Biochemist: The target is a DUF86 domain-containing protein from Candidatus Parvarchaeota: MNNETIKDRILEKSLDLERFSKELAQVLPKTQEEYKKSNILVKSTVERRLQLISDTEIDILAILYKELNLKVVGEDLSLIAAFSEIFKDNVNEKIRKLRDIRNKLIHEYKSEKFDEEVFKIANENLNENDIISGIKHLIA

The starting design is a 77-residue minibinder: SEEEEEERKRRYEEVLDLGEFAIEKAEEEGPENKLARKQLIVALGAMRNAMKNPELKEKAKSKEFQEALKRVEELLQ

Predicted complex (target, then binder):
């Protein structure tokens, strides 16, 4: 049955989430002021980890949605909303906020105000156990 | 605009269709079926979000949508 192969894919991506969030925690400066003053390498690494975390989250939700034999939704934000009864309210909002900033990262923002927003979101994503827990419960 | 209204209608119908699909599968497979219950939970989330979404909430007030939402909730009890 392909179910075990799909389950293994989701668990592997959950390990990726765990690794990316740990890497983010290792690189993120402790304060917003330190982050704003950091060099382009630090900022680029933080931004990349946020992209990887968000992309992996969406990959997992898309796999789960398809495994449930549900019709494809056209927007990532609609996909996130469909899982709002599986995650606690703050977890679903955390996923949504990260996806929003990930989309901005692709499109150009390089201001001090953007750096403040990036730092705030990064601090909310240093640990993804809440998301991983919800995913594991769903596939159990 | 008319273009924006057509997009809102498409998004609304997508959510309603999801709810109706989940109901159909739950009625076909029975209330204990694991897959059907997961489908209902996902549909519930999408439908409740539509009730809060400024783009969709007026259409979600319809009798059709509210009856589907109630049915999803009943099947999950």
């Amino acid at each position: 049955m392909n179910n075990e192969t799909i389950k293994d894919r989701i668990l592997e991506k959950s390990l990726d989430l765990e690794r990316f969030s740990k890497e983010l925690a290792q690189v993120l400066p402790k304060t917003q002021e330190e982050y704003k003053k950091s060099n382009i390498l630090v900022k680029s690494t933080v931004e990349r980890r946020l992209q990887l975390i968000s992309d992996t989250e969406i990959d997992i939700l898309a796999i789960l949605y398809k495994e449930l034999n549900l019709k494809v939704v056209g927007e990532d934000l609609s996909l996130i909303a469909a899982f709002s009864e599986i995650f606690k309210d703050n977890v679903n909002e955390k996923i949504r906020k990260l996806r929003d900033i990930r989309n901005k990262l692709i499109h150009e923002y390089k201001s001090e105000k953007f750096d403040e927003e990036v730092f705030k979101i990064a601090n909310e994503n240093l640990n993804e156990n809440d998301i991983i827990s919800g995913i594991k419960h769903l596939i159990a | 605009s008319e273009e924006e209204e057509e997009e809102r209608k498409r998004r609304y119908e997508e959510v309603l269709d999801l709810g109706e699909f989940a109901i159909e599968k739950a009625e076909e497979e029975g209330p204990e079926n694991k897959l059907a219950r997961k489908q209902l939970i996902v549909a519930l989330g999408a439908m409740r979000n539509a009730m809060k979404n400024p783009e969709l909430k007026e259409k979600a007030k319809s009798k059709e949508f509210q009856e589907a939402l109630k049915r999803v909730e009943e099947l999950l009890q």

Where do they meet?

Structural biologist: The binder's first two helices cover a hydrophobic patch around target Tyr65, Leu68, Leu70 and Ala82, bordered by acidic Glu75, Asp76 and Glu85. The structures and all effects on binding are computed, with nothing measured.

Biochemist: In binder helix 2, Asn49 rests against target Ala81. Is Asn49Ser worth making?

Structural biologist: Probably, yes. A gain in binding is predicted, so this becomes the running best. Serine keeps that contact and hydrogen-bonds to target Ser84, which its short side chain seems well placed to reach.

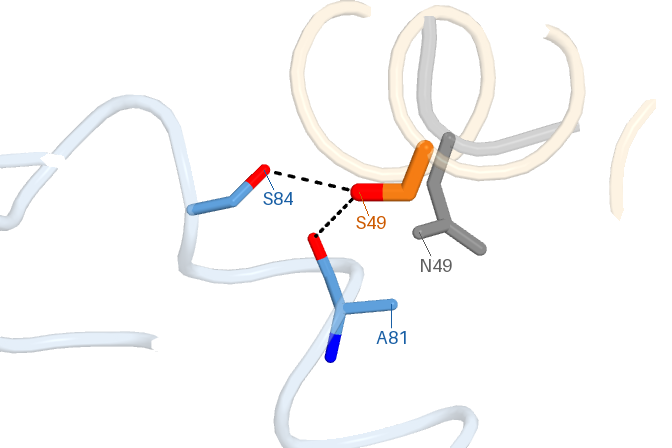
Asn49Ser beside target Ala81 and Ser84, with the old side chain gray, the new one orange and target residues blue. These views use one predicted model apiece and draw its polar contacts as dashes; only those that persist from model to model count as bonds in the text.

Biochemist: Binder Ala46 sits against target Ala82. How does Ala46Lys affect recognition?

Structural biologist: Predicted recognition suffers. Lysine retains the contact and adds a hydrogen bond to target Ser78, but a long, charged side chain probably fits poorly here.

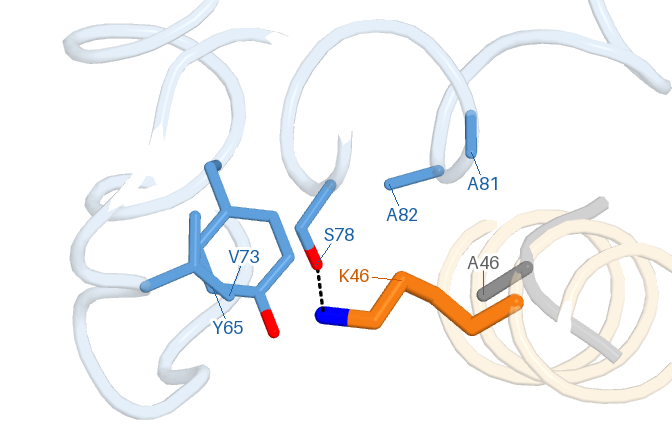
Ala46Lys near target Ser78, Ala81 and Ala82.

Biochemist: In binder helix 1, Arg11 pairs with target Glu75 and Phe21 touches target Leu70, while Met51 in helix 2 has no steady partner. Are Arg11Lys, Phe21Tyr and Met51Val together deleterious?

Structural biologist: No, they are predicted to be advantageous and are carried forward. Lys11 keeps the salt bridge, and Val51 stays uninvolved. Tyr21 preserves the packing and hydrogen-bonds to the backbone of target Asn69, a plausible benefit, though it isn't isolated.

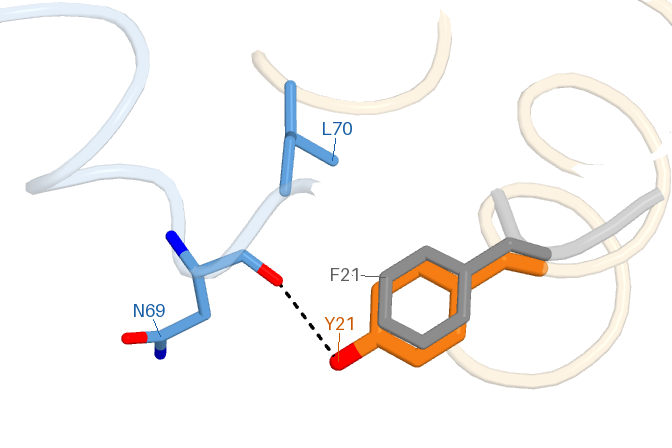
Phe21Tyr beside target Asn69 and Leu70.

Biochemist: Binder Leu18, Leu44 and Ala46 touch target Leu70, Glu85 and Ala82, respectively. Is combining Leu18Lys, Leu44Ile and Ala46Leu worthwhile?

Structural biologist: Probably not; binding is predicted to fall sharply. Ile44 and Leu46 keep their partners, but Lys18 only grazes target Tyr65. Putting charge into the hydrophobic patch may hurt, as may bulk at position 46.

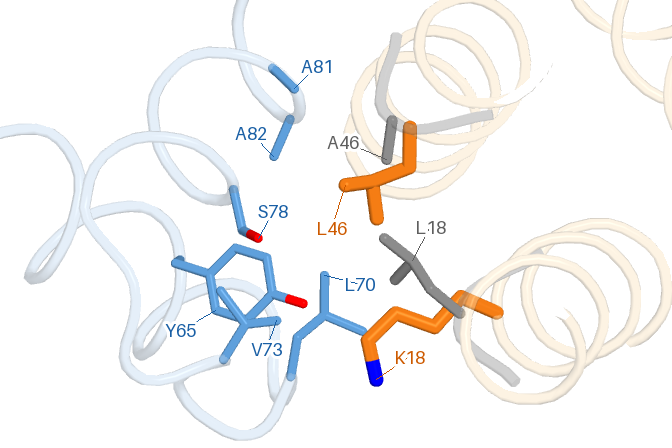
Ala46Leu and Leu18Lys with target Tyr65, Leu70 and Ala82.

Biochemist: Binder Lys11 pairs with target Glu75, Lys38 contacts target Leu68 and Leu138, and Ile41 meets target Glu85 and Ile86. What do Lys11Glu, Lys38Glu and Ile41Val do to recognition?

Structural biologist: It is expected to suffer. The binder shifts, with Glu11 reaching target Leu77 and Arg96, while Glu38 and Val41 lack steady contacts. The new salt bridge to Arg96 apparently cannot make up for helix 2's lost grip.

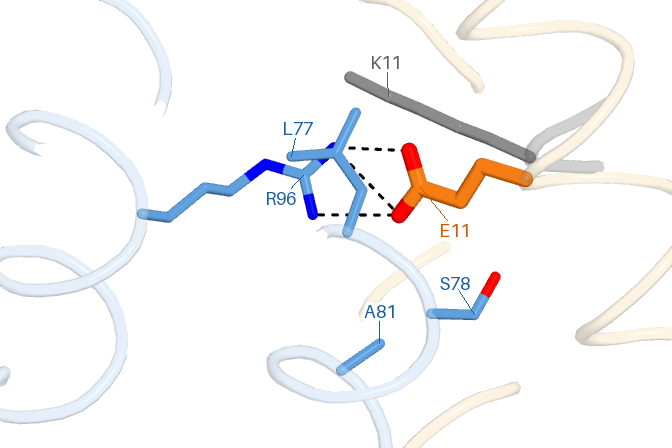
Lys11Glu near target Leu77 and Arg96, with the old binder laid onto the new pose.

Biochemist: Binder Glu14 hydrogen-bonds to the backbone of target Gly74. Is Glu14Val deleterious?

Structural biologist: Yes, strongly so in the predictions. Valine merely brushes target Val73. This loop probably needs a longer, polar side chain to engage it.

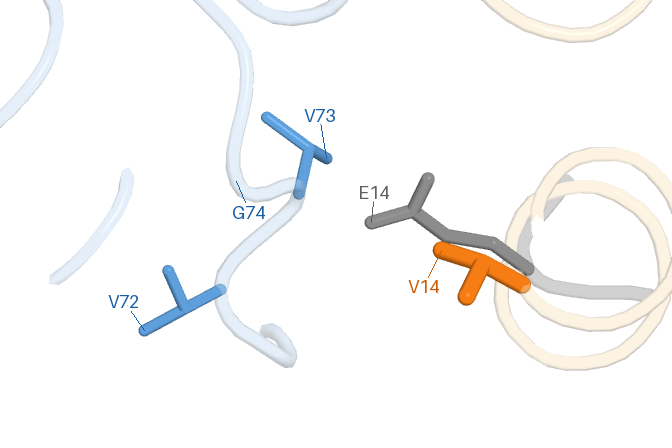
Glu14Val beside target Val72, Val73 and Gly74.

Biochemist: Binder Leu18 and Tyr21 share target Leu70, and Leu35 covers target Leu68. Are Leu18Tyr, Tyr21Ser and Leu35Asp worth a try?

Structural biologist: Probably not; a large loss of binding is predicted. No reliable bound arrangement emerges, so the new contacts are unknown. Making this face so much more polar plausibly spoils its match to the target's leucines.

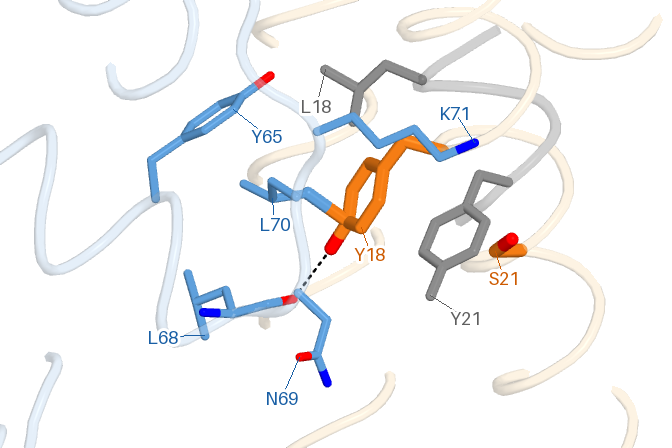
Leu18Tyr and Tyr21Ser with target Tyr65, Asn69 and Leu70.

Biochemist: How does Leu18Phe alone, replacing the leucine against target Leu70, affect recognition?

Structural biologist: Modelled recognition suffers. The ring lies against target Tyr65, Leu68 and Asn69 instead, and binder Glu14 and Tyr21 lose their hydrogen bonds. Shape seems to matter here as well as hydrophobicity.

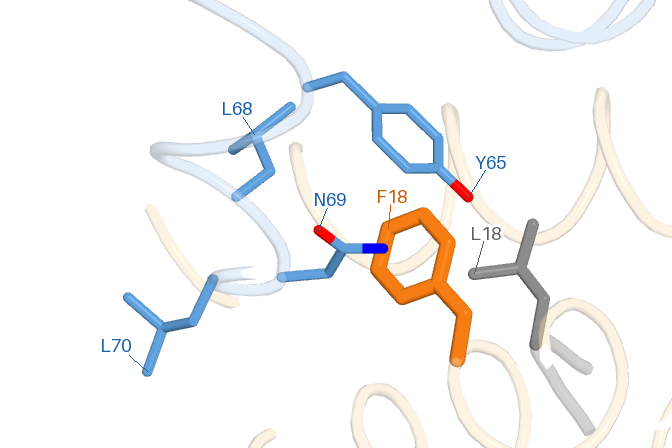
Leu18Phe among target Tyr65, Leu68, Asn69 and Leu70.

Biochemist: Binder Leu35 touches target Leu68, Val42 meets target Tyr65, Leu70 and Ala82, and Leu44 touches target Glu85. Are Leu35Ile, Val42Leu and Leu44Val deleterious?

Structural biologist: No, the mutant is predicted to be neutral, and the running best stands. Those contacts persist, and Leu42 also reaches target Leu68, Phe83 and Ile86. These positions appear to tolerate conservative swaps, with no net reward for the extra packing.

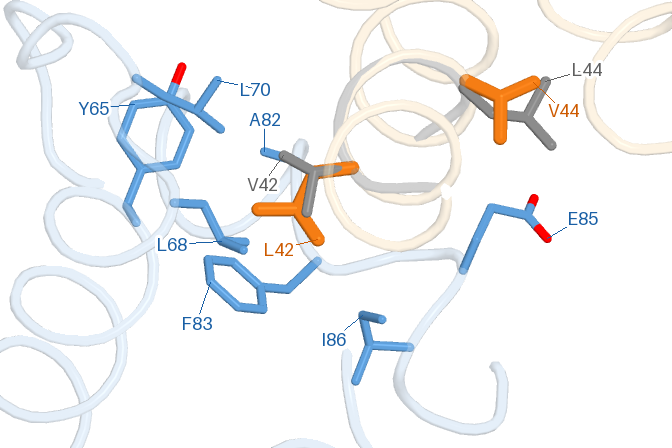
Val42Leu and Leu44Val with target Leu68, Phe83, Glu85 and Ile86.

Biochemist: Binder Val15 and Lys34 have no steady target contacts. Are Val15Thr and Lys34Ser worth it?

Structural biologist: Probably, yes. Binding is predicted to improve, and both are kept. Neither new residue engages the target. Binder Val42 gains target Phe83, but the binder loses the Glu14 and Tyr21 hydrogen bonds and some Gln39 packing, so the contacts don't explain the gain.

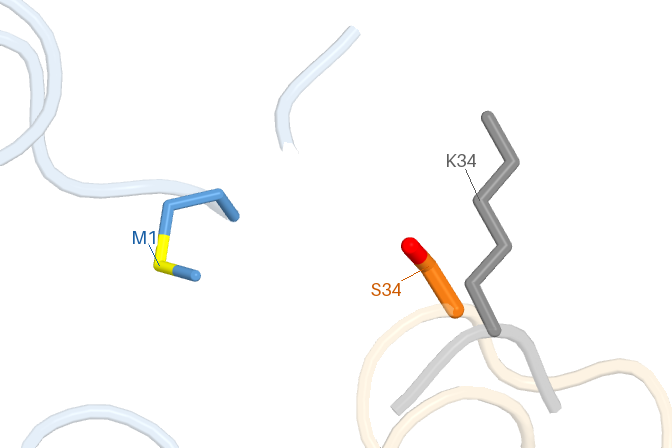
Lys34Ser with target Met1.

Biochemist: Binder Lys38 holds target Leu68 and Leu138, Gly45 skims the target helix around Ala81 and Glu85, and Ala46 meets target Ala82. How do Lys38Phe, Gly45Asp and Ala46Val affect recognition?

Structural biologist: It is predicted to suffer badly, and the binder cannot be placed with confidence. Aspartate may crowd that helix and repel target Glu85, though either of the other changes could contribute.

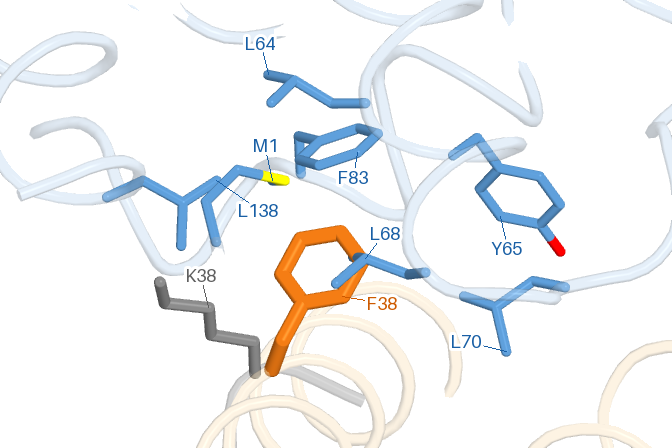
Lys38Phe near target Leu68 and Leu138, with the mutant laid onto the earlier design's pose.

Biochemist: Binder Leu18 still touches target Leu70. Is Leu18Phe deleterious with Thr15 and Ser34 in place?

Structural biologist: Yes, the predicted loss is large. Phe18 meets target Tyr65 and Asn69, while binder Tyr21 leaves target Leu70, and binder Leu35 and Lys38 leave target Leu68. The ring probably disrupts its neighbours' packing.

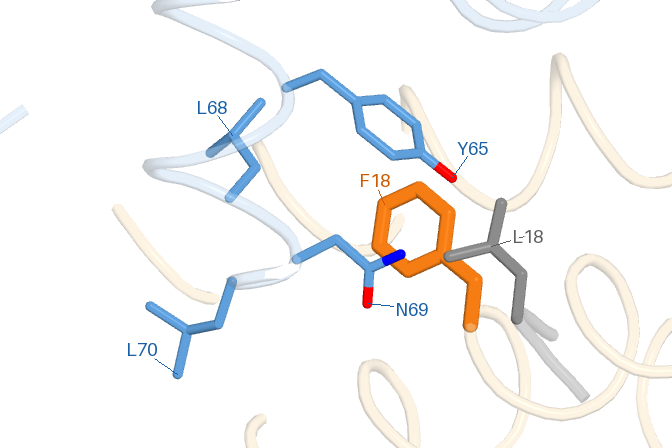
Leu18Phe beside target Tyr65, Leu68, Asn69 and Leu70.

Biochemist: Binder Glu4 and Asp17 in helix 1, and Ala36 in helix 2, lack lasting target contacts. Are Glu4Lys, Asp17Ala and Ala36Pro worth making?

Structural biologist: Probably, yes. Stronger binding is expected, making this the running best. Only Ala17 even brushes the target, at Val73. However, binder Arg10 now forms a salt bridge with target Asp76, and binder Glu14 bonds to that residue's backbone, while binder Lys11 releases target Glu75. A less negative helix 1 may suit this acidic loop, but no single change can be credited.

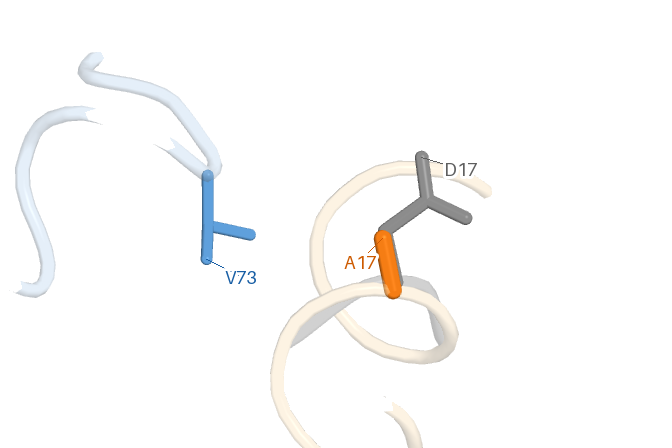
Asp17Ala beside target Val73.

Biochemist: Binder Leu18 now touches target Leu70, Val73 and Leu77. Tyr21 bonds to target Asn69 and covers target Leu70, Val72 and Val73, and Lys38 bonds to target Leu138. What do Leu18Ala, Tyr21Phe and Lys38Met do to recognition?

Structural biologist: Computed recognition suffers greatly. Ala18 hardly reaches the target, and Phe21 and Met38 retain some packing but lose those backbone hydrogen bonds. Lost hydrophobic bulk and lost polar anchors could both matter.

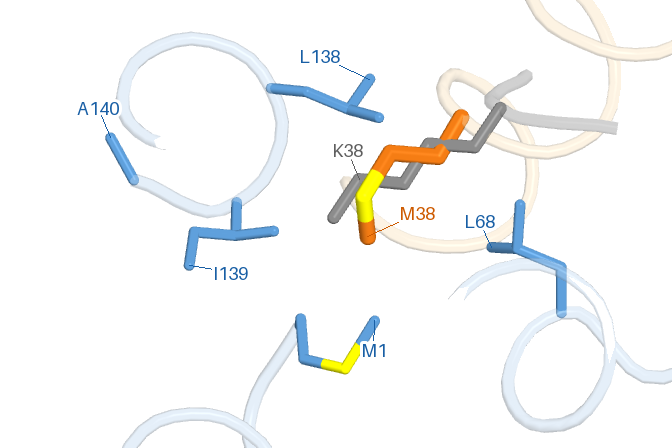
Lys38Met near target Met1, Leu68 and Leu138.

Biochemist: With binder Leu18 in that same patch and Leu35 on target Leu68, are Leu18Pro and Leu35His deleterious?

Structural biologist: Yes, they are predicted to be severely so. His35 keeps its partner, but Pro18 only grazes target Tyr65 and Leu70, and the links to target Asp76 disappear. Proline may distort helix 1 as well as removing packing.

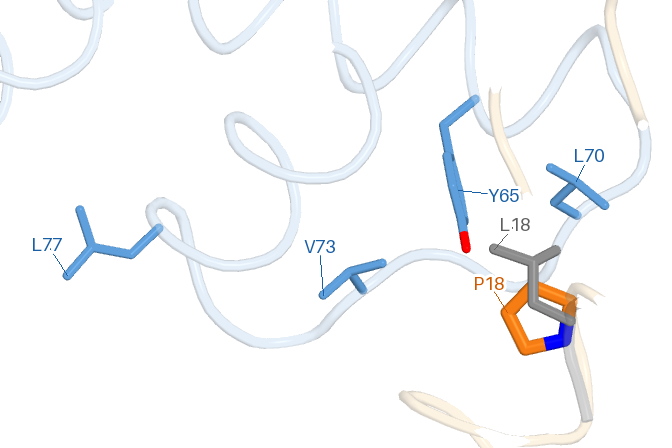
Leu18Pro with target Tyr65, Leu70, Val73 and Leu77.

Biochemist: Binder Tyr21 bonds to target Asn69, Leu35 covers target Leu68, and binder Glu67 in helix 4 has no steady partner. Are Tyr21Phe, Leu35Gln and Glu67Ala worthwhile?

Structural biologist: Probably not; predicted binding drops steeply. Phe21 retains only target Leu70, Gln35 trades target Leu68 for Met1, and the links to target Asp76 are lost. The missing hydroxyl and the polar residue at 35 are both plausible causes.

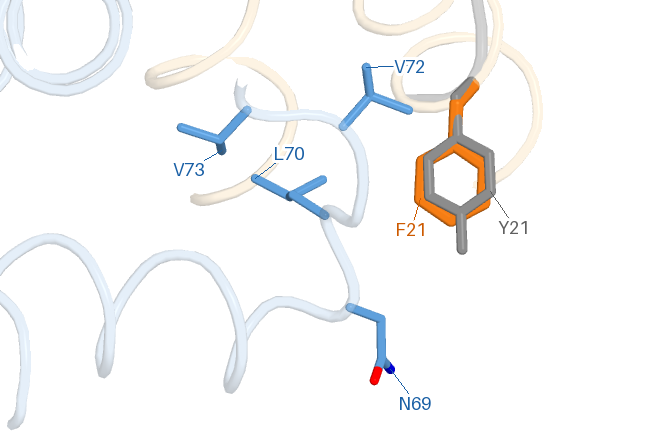
Tyr21Phe beside target Asn69, Leu70, Val72 and Val73.

Biochemist: Binder Arg10 pairs with target Asp76, Leu35 touches target Leu68, and Gly45 lies close to the target helix bearing Ala82. How do Arg10Lys, Leu35Met and Gly45Phe affect recognition?

Structural biologist: It is expected to suffer heavily, with no dependable complex to inspect. The first two changes are conservative, so the likeliest trouble is a bulky ring where there may be little room beyond glycine.

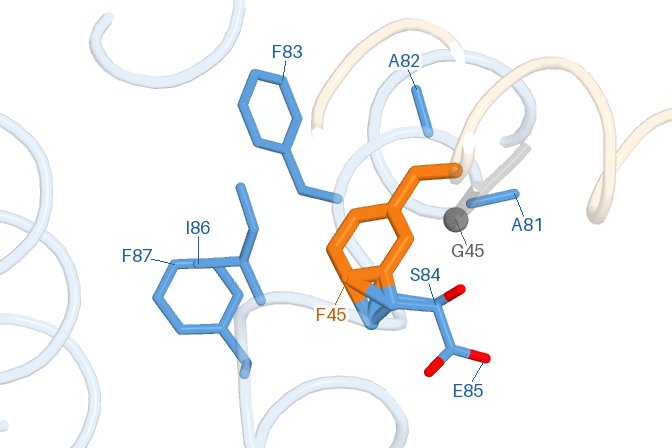
Gly45Phe near target Ala81, Ala82, Glu85 and Ile86.

Biochemist: Which design is best overall?

Structural biologist: The one carrying Glu4Lys, Arg11Lys, Val15Thr, Asp17Ala, Phe21Tyr, Lys34Ser, Ala36Pro, Asn49Ser and Met51Val. It is predicted to bind far better than the start, with a confidently modelled interface. Its sequence is: SEEKEEERKRKYEETLALGEYAIEKAEEEGPENSLPRKQLIVALGAMRSAVKNPELKEKAKSKEFQEALKRVEELLQ

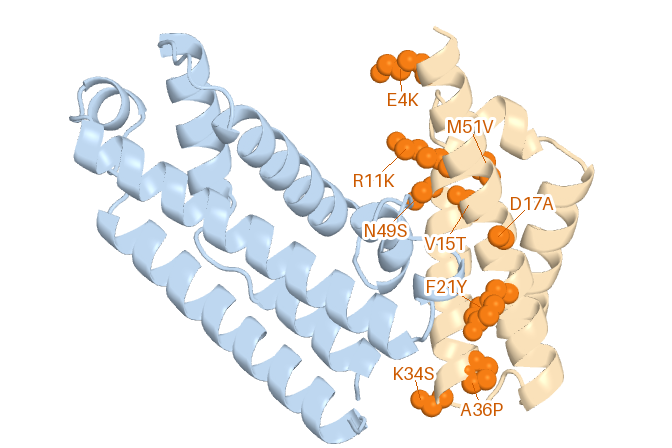
The final complex, with the target pale blue, the binder pale orange and side chains that differ from the start as orange spheres.

Biochemist: So what does this target want from a binder?

Structural biologist: The predictions favor a hydrophobic centre: leucine at binder position 18 and tyrosine at 21 over target Leu70 and Val73, with aliphatic side chains at 35 and 42 against target Leu68 and Tyr65, respectively. Facing target Ala81, Ala82 and Ser84, they favor small residues, namely Gly45, Ala46 and the hydrogen-bonding Ser49.

Around that centre, binder Glu14, Tyr21, Lys38 and Gln39 hydrogen-bond to the target's backbone, while binder Arg10 and Arg48 pair with target Asp76 and Glu85.

The clearest things to avoid, each predicted to weaken binding alone, are phenylalanine at 18, valine at 14 and lysine at 46. Combined changes also argue, less directly, against other replacements of Leu18, polar residues at 35, bulk at 45 or 46, and giving up Tyr21 or Lys38.